Engineer: The target's only tryptophan sits on a strand, in a site otherwise made of helices and loops. The protein is the ferredoxin-like fold domain of large ribosomal subunit protein uL30 from Nitrososphaerota.

Target sequence: MDKAPPIIVIRVRGPSGMDSETEYTLRLLNLKRANHAAILPLNPSVRGAIRKVDPYVTWGEATPEILVKLFRRADLQPGVKVEEELARLGVASYEELAEKICKGDLDVGVLRRIFKPAFRLHPPRGGFKGSIKRPVSQKGVLGYAGERIGRLIEAMC

Starting minibinder: DEEDENEPLTPEERAILDEMKPKFSALWDEAEARGLDFASPEFQRKRAELMKYLDRIRELRRARRAQ

Predicted complex (target, then binder):
């Protein structure tokens, strides 16, 4: 059984102009502040949530390399012993965990055993490579960023 | 990044969102029917046009703050 592949969603806009449903959806995704990221399975429920917040975030498919960068700076669940949790999941390292998540061998949800759901990132070094008020297709960053999500994460870690 | 504002939507701003959201949803329904081709130039162009609704809200808020 293949698990849904992971996506990374980054909240880029802080100012409102969004209704309460959109703000609520961002909070459910643990995207309470600009520069917070979430790792989410691209399943039907998450797709429904993403469509509501799409104008206010930048998002794209995760790769194992980018997941590892997020794991290394993540806030951990209270009292967690990372090596013990990795062993319970049948992996030896963050790299192996990331590979299995991306392959669909482990559910993205298992990350909650180790990491808090919000990944707090720094503003990107050198700034965003595009306007935070414009969509990707118009020299901005909002919406589906595809492969650009990885480069942005590297600049924010 | 600036702190989020809790400024309520005005009736005009709410009307703009009410017009935008069903059109945005319809675009996403089309994308799902076509296998979620988010990279397609057609999807990106249509999405960019709908995001202009948010420009209208931003301009209304800028005008209010300038008063």
């Amino acid at each position: 059984m293949d698990k849904a592949p992971p996506i990374i969603v980054i909240r880029v806009r802080g100012p409102s102009g969004m209704d309460s449903e959109t703000e609520y959806t961002l909070r459910l995704l643990n995207l309470k502040r600009a520069n917070h990221a979430a790792i989410l399975p691209l399943n039907p429920s998450v797709r429904g949530a993403i469509r509501k917040v799409d104008p206010y975030v930048t998002w794209g498919e995760a790769t194992p390399e980018i997941l590892v960068k997020l794991f290394r700076r993540a806030d951990l669940q209270p009292g967690v012993k990372v090596e013990e949790e990795l062993a319970r999941l049948g992996v030896a390292s963050y790299e192996e965990l990331a590979e299995k998540i991306c392959k669909g061998d482990l559910d993205v949800g298992v990350l909650r055993r180790i990491f808090k759901p919000a990944f707090r990132l720094h503003p990107p070094r050198g700034g965003f490579k595009g306007s935070i008020k414009r969509p990707v297709s118009q020299k901005g960053v909002l919406g589906y960023a595809g492969e650009r999500i990885g480069r942005l994460i590297e600049a924010m870690c | 990044d600036e702190e989020d504002e809790n400024e309520p939507l005005t009736p005009e701003e709410r009307a703009i969102l009410d017009e935008m959201k069903p059109k945005f949803s319809a675009l996403w329904d089309e994308a799902e029917a076509r296998g979620l081709d988010f990279a397609s130039p057609e999807f990106q162009r249509k999405r960019a046009e709908l995001m202009k609704y948010l420009d209208r809200i931003r301009e209304l808020r800028r005008a209010r703050r300038a008063q």

Analyst: That tryptophan is W59. All the complexes are modeled, so structures and binding outcomes alike are predictions, not measurements. Mutations are always in the binder, and the partners we name are the target's.

Engineer: The first mutant combines E7->N, W28->F, L54->Y and R58->K. Loop residue E7 has no steady partner, W28 in helix 1 rests on I50, R51 and D54, and in helix 2, L54 touches P55 while R58 meets K133 near R13. Is the modeled target held more firmly?

Analyst: No, far less firmly in the prediction, with no reliable pose. A smaller ring at 28 may cover less surface, but the four mutations can't be separated.

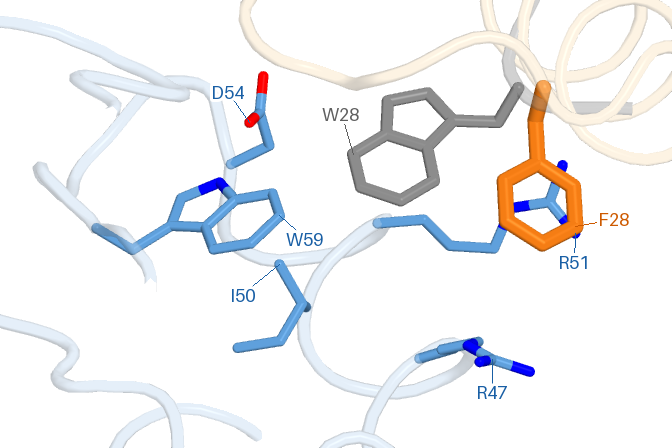
W28->F overlaid on the earlier pose near target I50, R51 and D54, with the old side chain gray, the new one orange and target residues blue. Dashes in these pictures mark polar contacts in a single prediction; some don't hold up in repeat predictions, and the text doesn't count them.

Engineer: Are L17->D and D29->G harmful or helpful? In helix 1, L17 lies against D19 and D29 forms a salt bridge with R51.

Analyst: Very harmful, the model predicts, and the binder's position becomes uncertain. Aspartate could repel target D19, while glycine gives up the bridge and may loosen the helix.

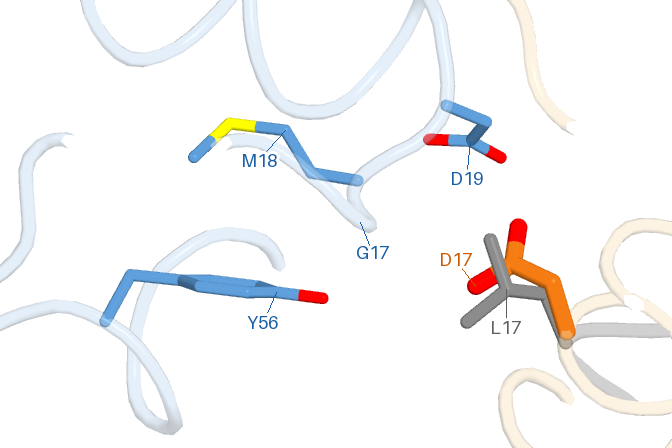
L17->D overlaid on the earlier pose near target G17, M18 and D19.

Engineer: Is computed binding worse or better with only D29->Y, replacing that partner of R51?

Analyst: Predicted binding is worse, with no dependable pose. Losing the charge pair probably costs something in this setting.

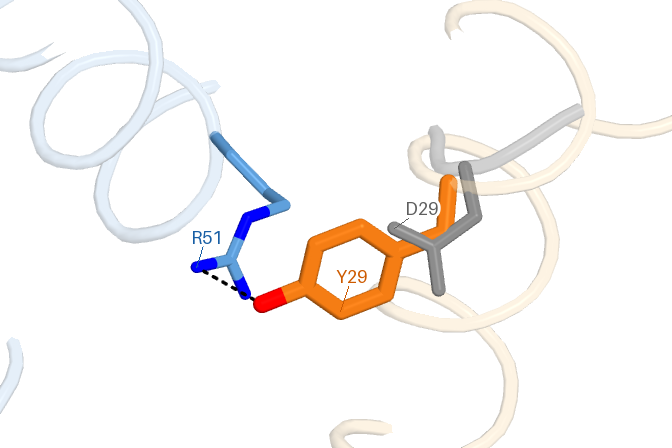
D29->Y beside target R51.

Engineer: Do F24->N and F38->Q give a firmer predicted hold? F24 in helix 1 covers D54 and P55, and loop residue F38 sits against W59 and Y144.

Analyst: No, a much weaker one is expected, and no convincing complex forms. Polar amides are likely poor substitutes for rings against proline and aromatic surfaces.

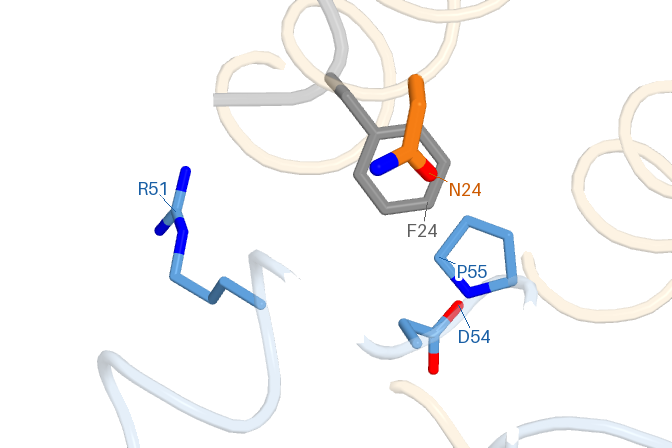
F24->N near target R51, D54 and P55.

Engineer: Do L17->V, S25->Q, F38->E and D55->F harm or help? L17 touches D19, S25 hydrogen-bonds to R51 through backbone, F38 meets the aromatic pair, and D55 in helix 2 pairs with R134.

Analyst: They do great predicted harm, leaving the docking unresolved. A charge against target W59 and Y144 is one plausible cause among several.

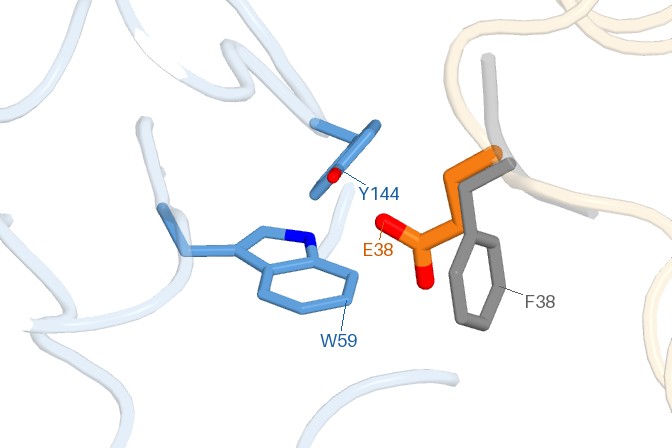
F38->E overlaid on the earlier pose near target W59 and Y144.

Engineer: K21 in helix 1 forms salt bridges with target D19 and E21. Is predicted binding worse or better with K21->E?

Analyst: Far worse, as modeled, with no trustworthy pose. This single reversal probably turns attraction to both acids into repulsion.

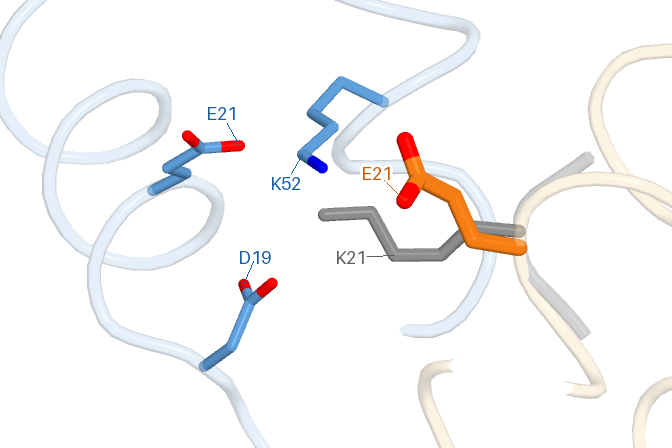
Binder K21->E near target D19, E21 and K52.

Engineer: Do M20->V, E32->R, A39->V and R47->Y tighten the modeled complex? M20 grazes P55, E32 grazes target R47 and R51, and A39 grazes Y144. Binder R47, in helix 2, pairs with D54 and hydrogen-bonds to the backbone of L142.

Analyst: No, the computed hold is far weaker and the placement unclear. Tyrosine can't keep the salt bridge, and arginine at 32 may repel the target's arginines.

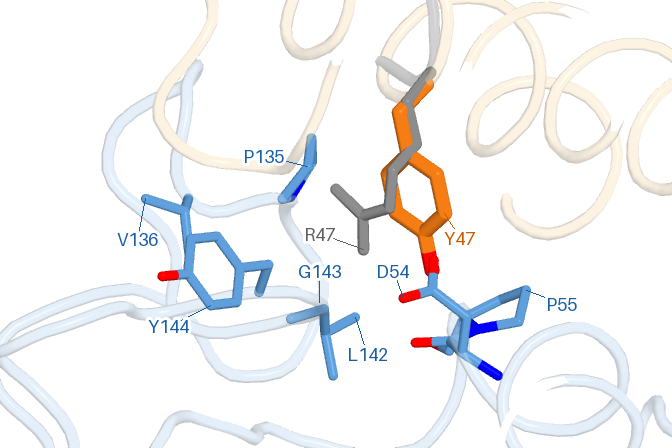
Binder R47->Y overlaid on the earlier pose near target D54 and L142.

Engineer: Are L36->I and R47->E harmful or helpful? Loop residue L36 leans on the target's R47, while the binder's R47 holds D54 and L142.

Analyst: The prediction is severe harm, without a credible pose. I suspect the glutamate facing target D54, though the isoleucine may contribute.

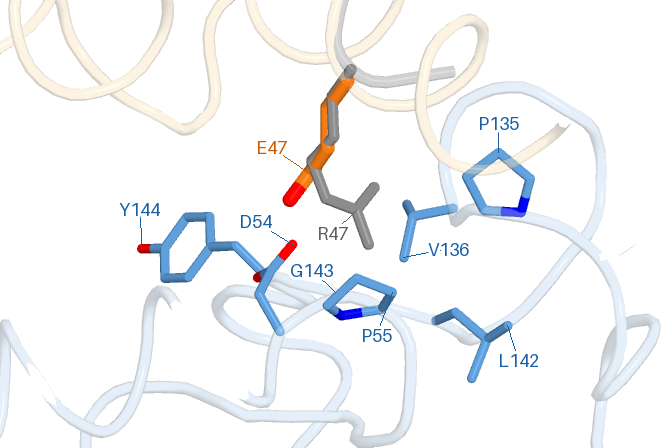
Binder R47->E overlaid on the earlier pose near target D54 and L142.

Engineer: Is expected binding worse or better with D1->M, E2->G, R47->M and R58->I? In the N-terminal tail, D1 has no regular contact and E2 brushes G14. R47 pairs with D54, and R58 touches K133.

Analyst: Much worse is the forecast, again with uncertain docking. Methionine is long like arginine but lacks its charge and hydrogen-bond donors, which may matter here.

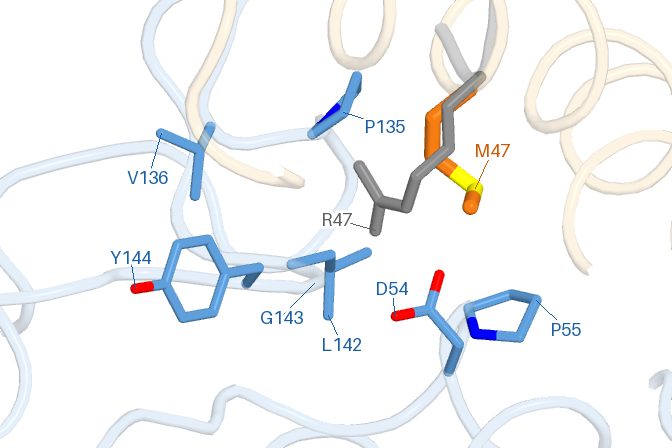
Binder R47->M overlaid on the earlier pose near target D54 and L142.

Engineer: I'm curious whether F24->M and S25->D are expected to hold the target more firmly. F24 covers D54 and P55, and S25 has its backbone hydrogen bond to R51.

Analyst: Yes, more firmly by prediction, making this the best design so far. D25 keeps that bond and adds a salt bridge with R51. M24 only skims P55, and binder L54 loses its packing there. The added charge pair may outweigh those losses, though neither mutation appears alone.

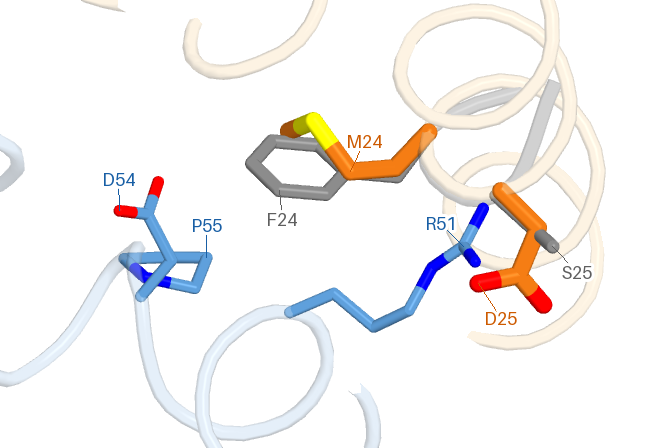
S25->D and F24->M near target R51, D54 and P55.

Engineer: On that design, is E5->D harmful or helpful? E5 is in the tail, with no consistent partner.

Analyst: Helpful in the model, so it is carried forward. D5 only brushes P15, S16 and G17, but binder E2 gains a backbone hydrogen bond to S16, and E3 packs against R13 and bonds to G14's backbone. The shorter side chain may let the tail settle along this target loop.

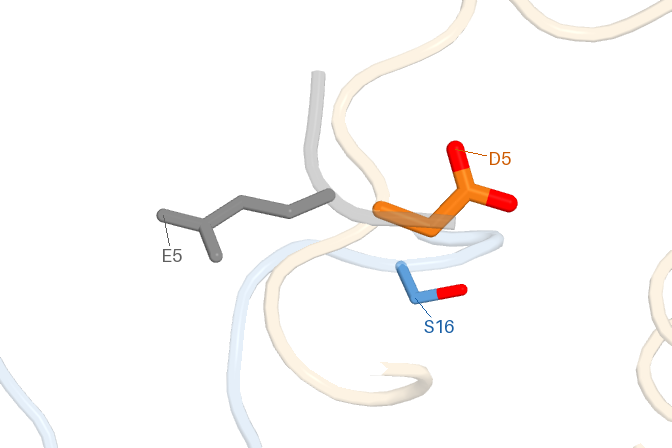
E5->D near target S16.

Engineer: Is modeled binding worse or better with E3->N, D5->E, D25->G and L54->E? E3 now pairs with R13, touches I132 and bonds to G14 and S16. D5 skims that loop, D25 bonds to R51, and L54 lies on P55 and Y56 in this model.

Analyst: Far worse in the prediction, with no settled pose. The tail may lose its grip, glycine may weaken helix 1, and glutamate seems ill suited to those rings.

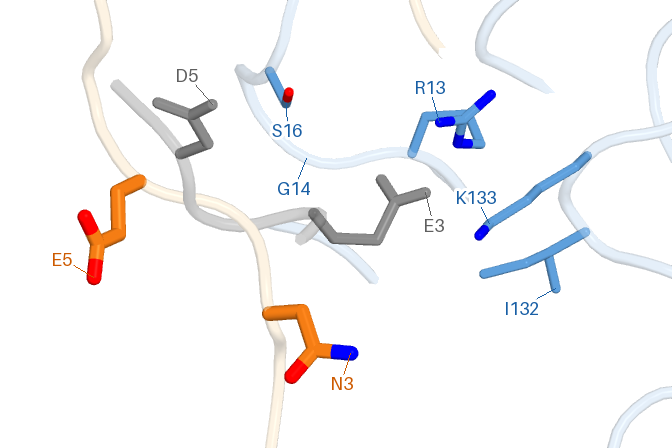
E3->N and D5->E overlaid on the earlier pose near target R13, G14 and S16.

Engineer: Is the mutant with E3->D, N6->D, D29->Y and R47->F predicted to hold the target more firmly than the best design so far? E3 holds the R13 loop, N6 grazes P15, D29 pairs with R51, and R47 grips D54 and L142.

Analyst: No, far less firmly, the model suggests, and it can't place the binder reliably. Every replacement of binder R47 fares badly, which points to a need for arginine, although each comes with other mutations.

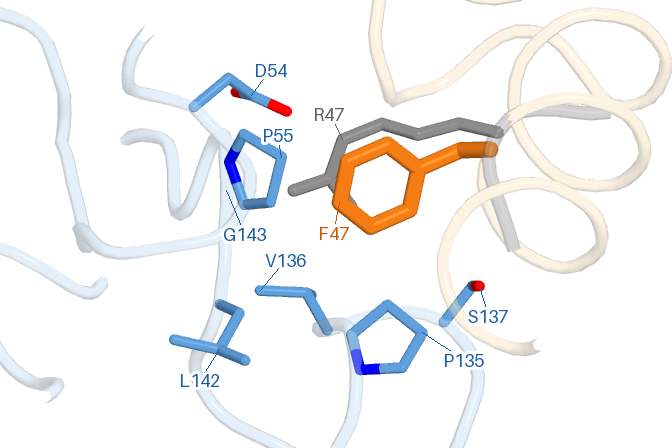
Binder R47->F overlaid on the earlier pose near target D54 and L142.

Engineer: Are D29->Y, L36->G, F43->Y and D55->N harmful or helpful? D29 pairs with R51 and D55 with R134. L36 and helix 2's F43 currently have no steady partners.

Analyst: They are predicted to help, and all four stay. Y29 packs against R51 and hydrogen-bonds to it, N55 rests on V136, Y43 skims D54, and G36 stays clear. Binder D25 gains packing on R51, and W28 on I50 and W59, while the E2–K133, E3–R13 and A48–Q138 contacts loosen or go.

D29->Y hurts the starting design, so context seems to matter. Perhaps D25 can now supply the charge for target R51, or the accompanying mutations compensate. None can take sole credit.

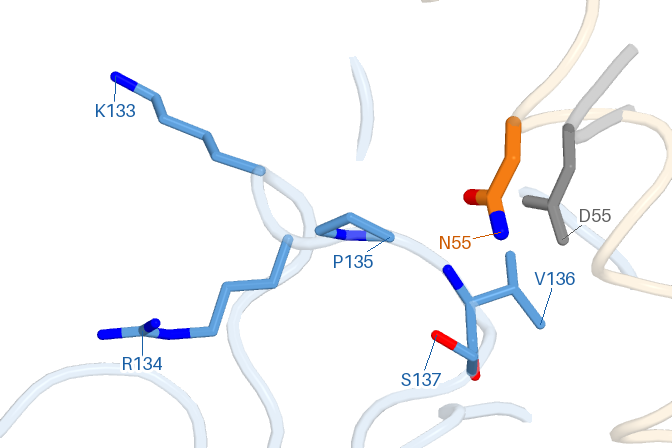
D55->N near target R134, P135 and V136.

Engineer: Is computed binding worse or better with E2->V? E2 has a backbone hydrogen bond to S16.

Analyst: Neither; predicted binding is about unchanged, so E2 stays. Valine keeps the bond, presumably because it doesn't depend on this side chain. Binder A48 loses contact with V141, at no evident cost.

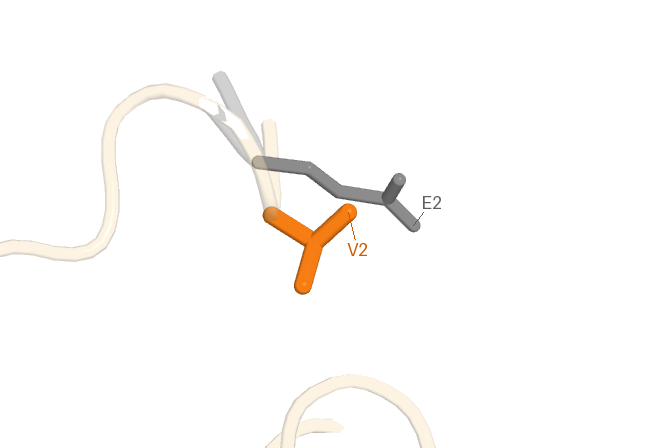
E2->V, with no target residue close enough to draw.

Engineer: Is E32->I expected to leave the target more firmly held? E32 in helix 1 now forms a salt bridge with the target's R47.

Analyst: No, much less firmly according to the model, and the pose becomes doubtful. Isoleucine can't pair with arginine, so this lone mutation suggests the bridge matters.

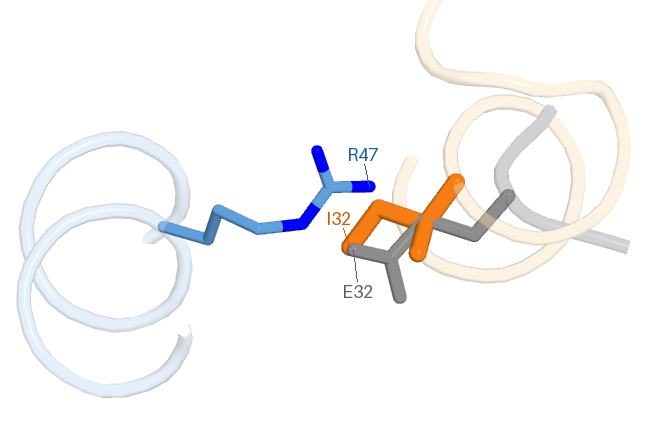
E32->I overlaid on the earlier pose near target R47.

Engineer: Which design is best overall?

Analyst: The one carrying E5->D, F24->M, S25->D, D29->Y, L36->G, F43->Y and D55->N. Its predicted binding is far better than the starting design's, and its interface is modeled with confidence.

Final sequence: DEEDDNEPLTPEERAILDEMKPKMDALWYEAEARGGDFASPEYQRKRAELMKYLNRIRELRRARRAQ

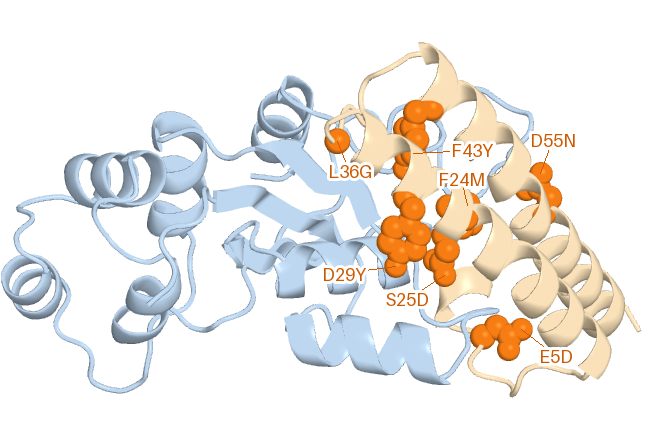
The whole final complex, with the target pale blue, the binder pale orange and side chains that differ from the start as orange spheres.

Engineer: What does this target want from a binder?

Analyst: The predictions favor matched charges around a nonpolar core. Single mutations support a positive side chain at binder position 21, facing target D19, and an acid at 32, facing target R47. They also favor aspartate over glutamate at 5, where the tail approaches the target's S16 loop.

With less direct evidence, they favor binder R47 for target D54 and the L142 backbone, and D25 with Y29 around target R51. Large rings suit binder positions 28 and 38, covering target I50, W59 and Y144, while binder M20, M51 and L54 supply nonpolar contact with target P55 and Y56.

The models argue against acids facing target D19 or D54, polar replacements for the core's nonpolar residues, and leaving target R47 or R51 without an acidic partner.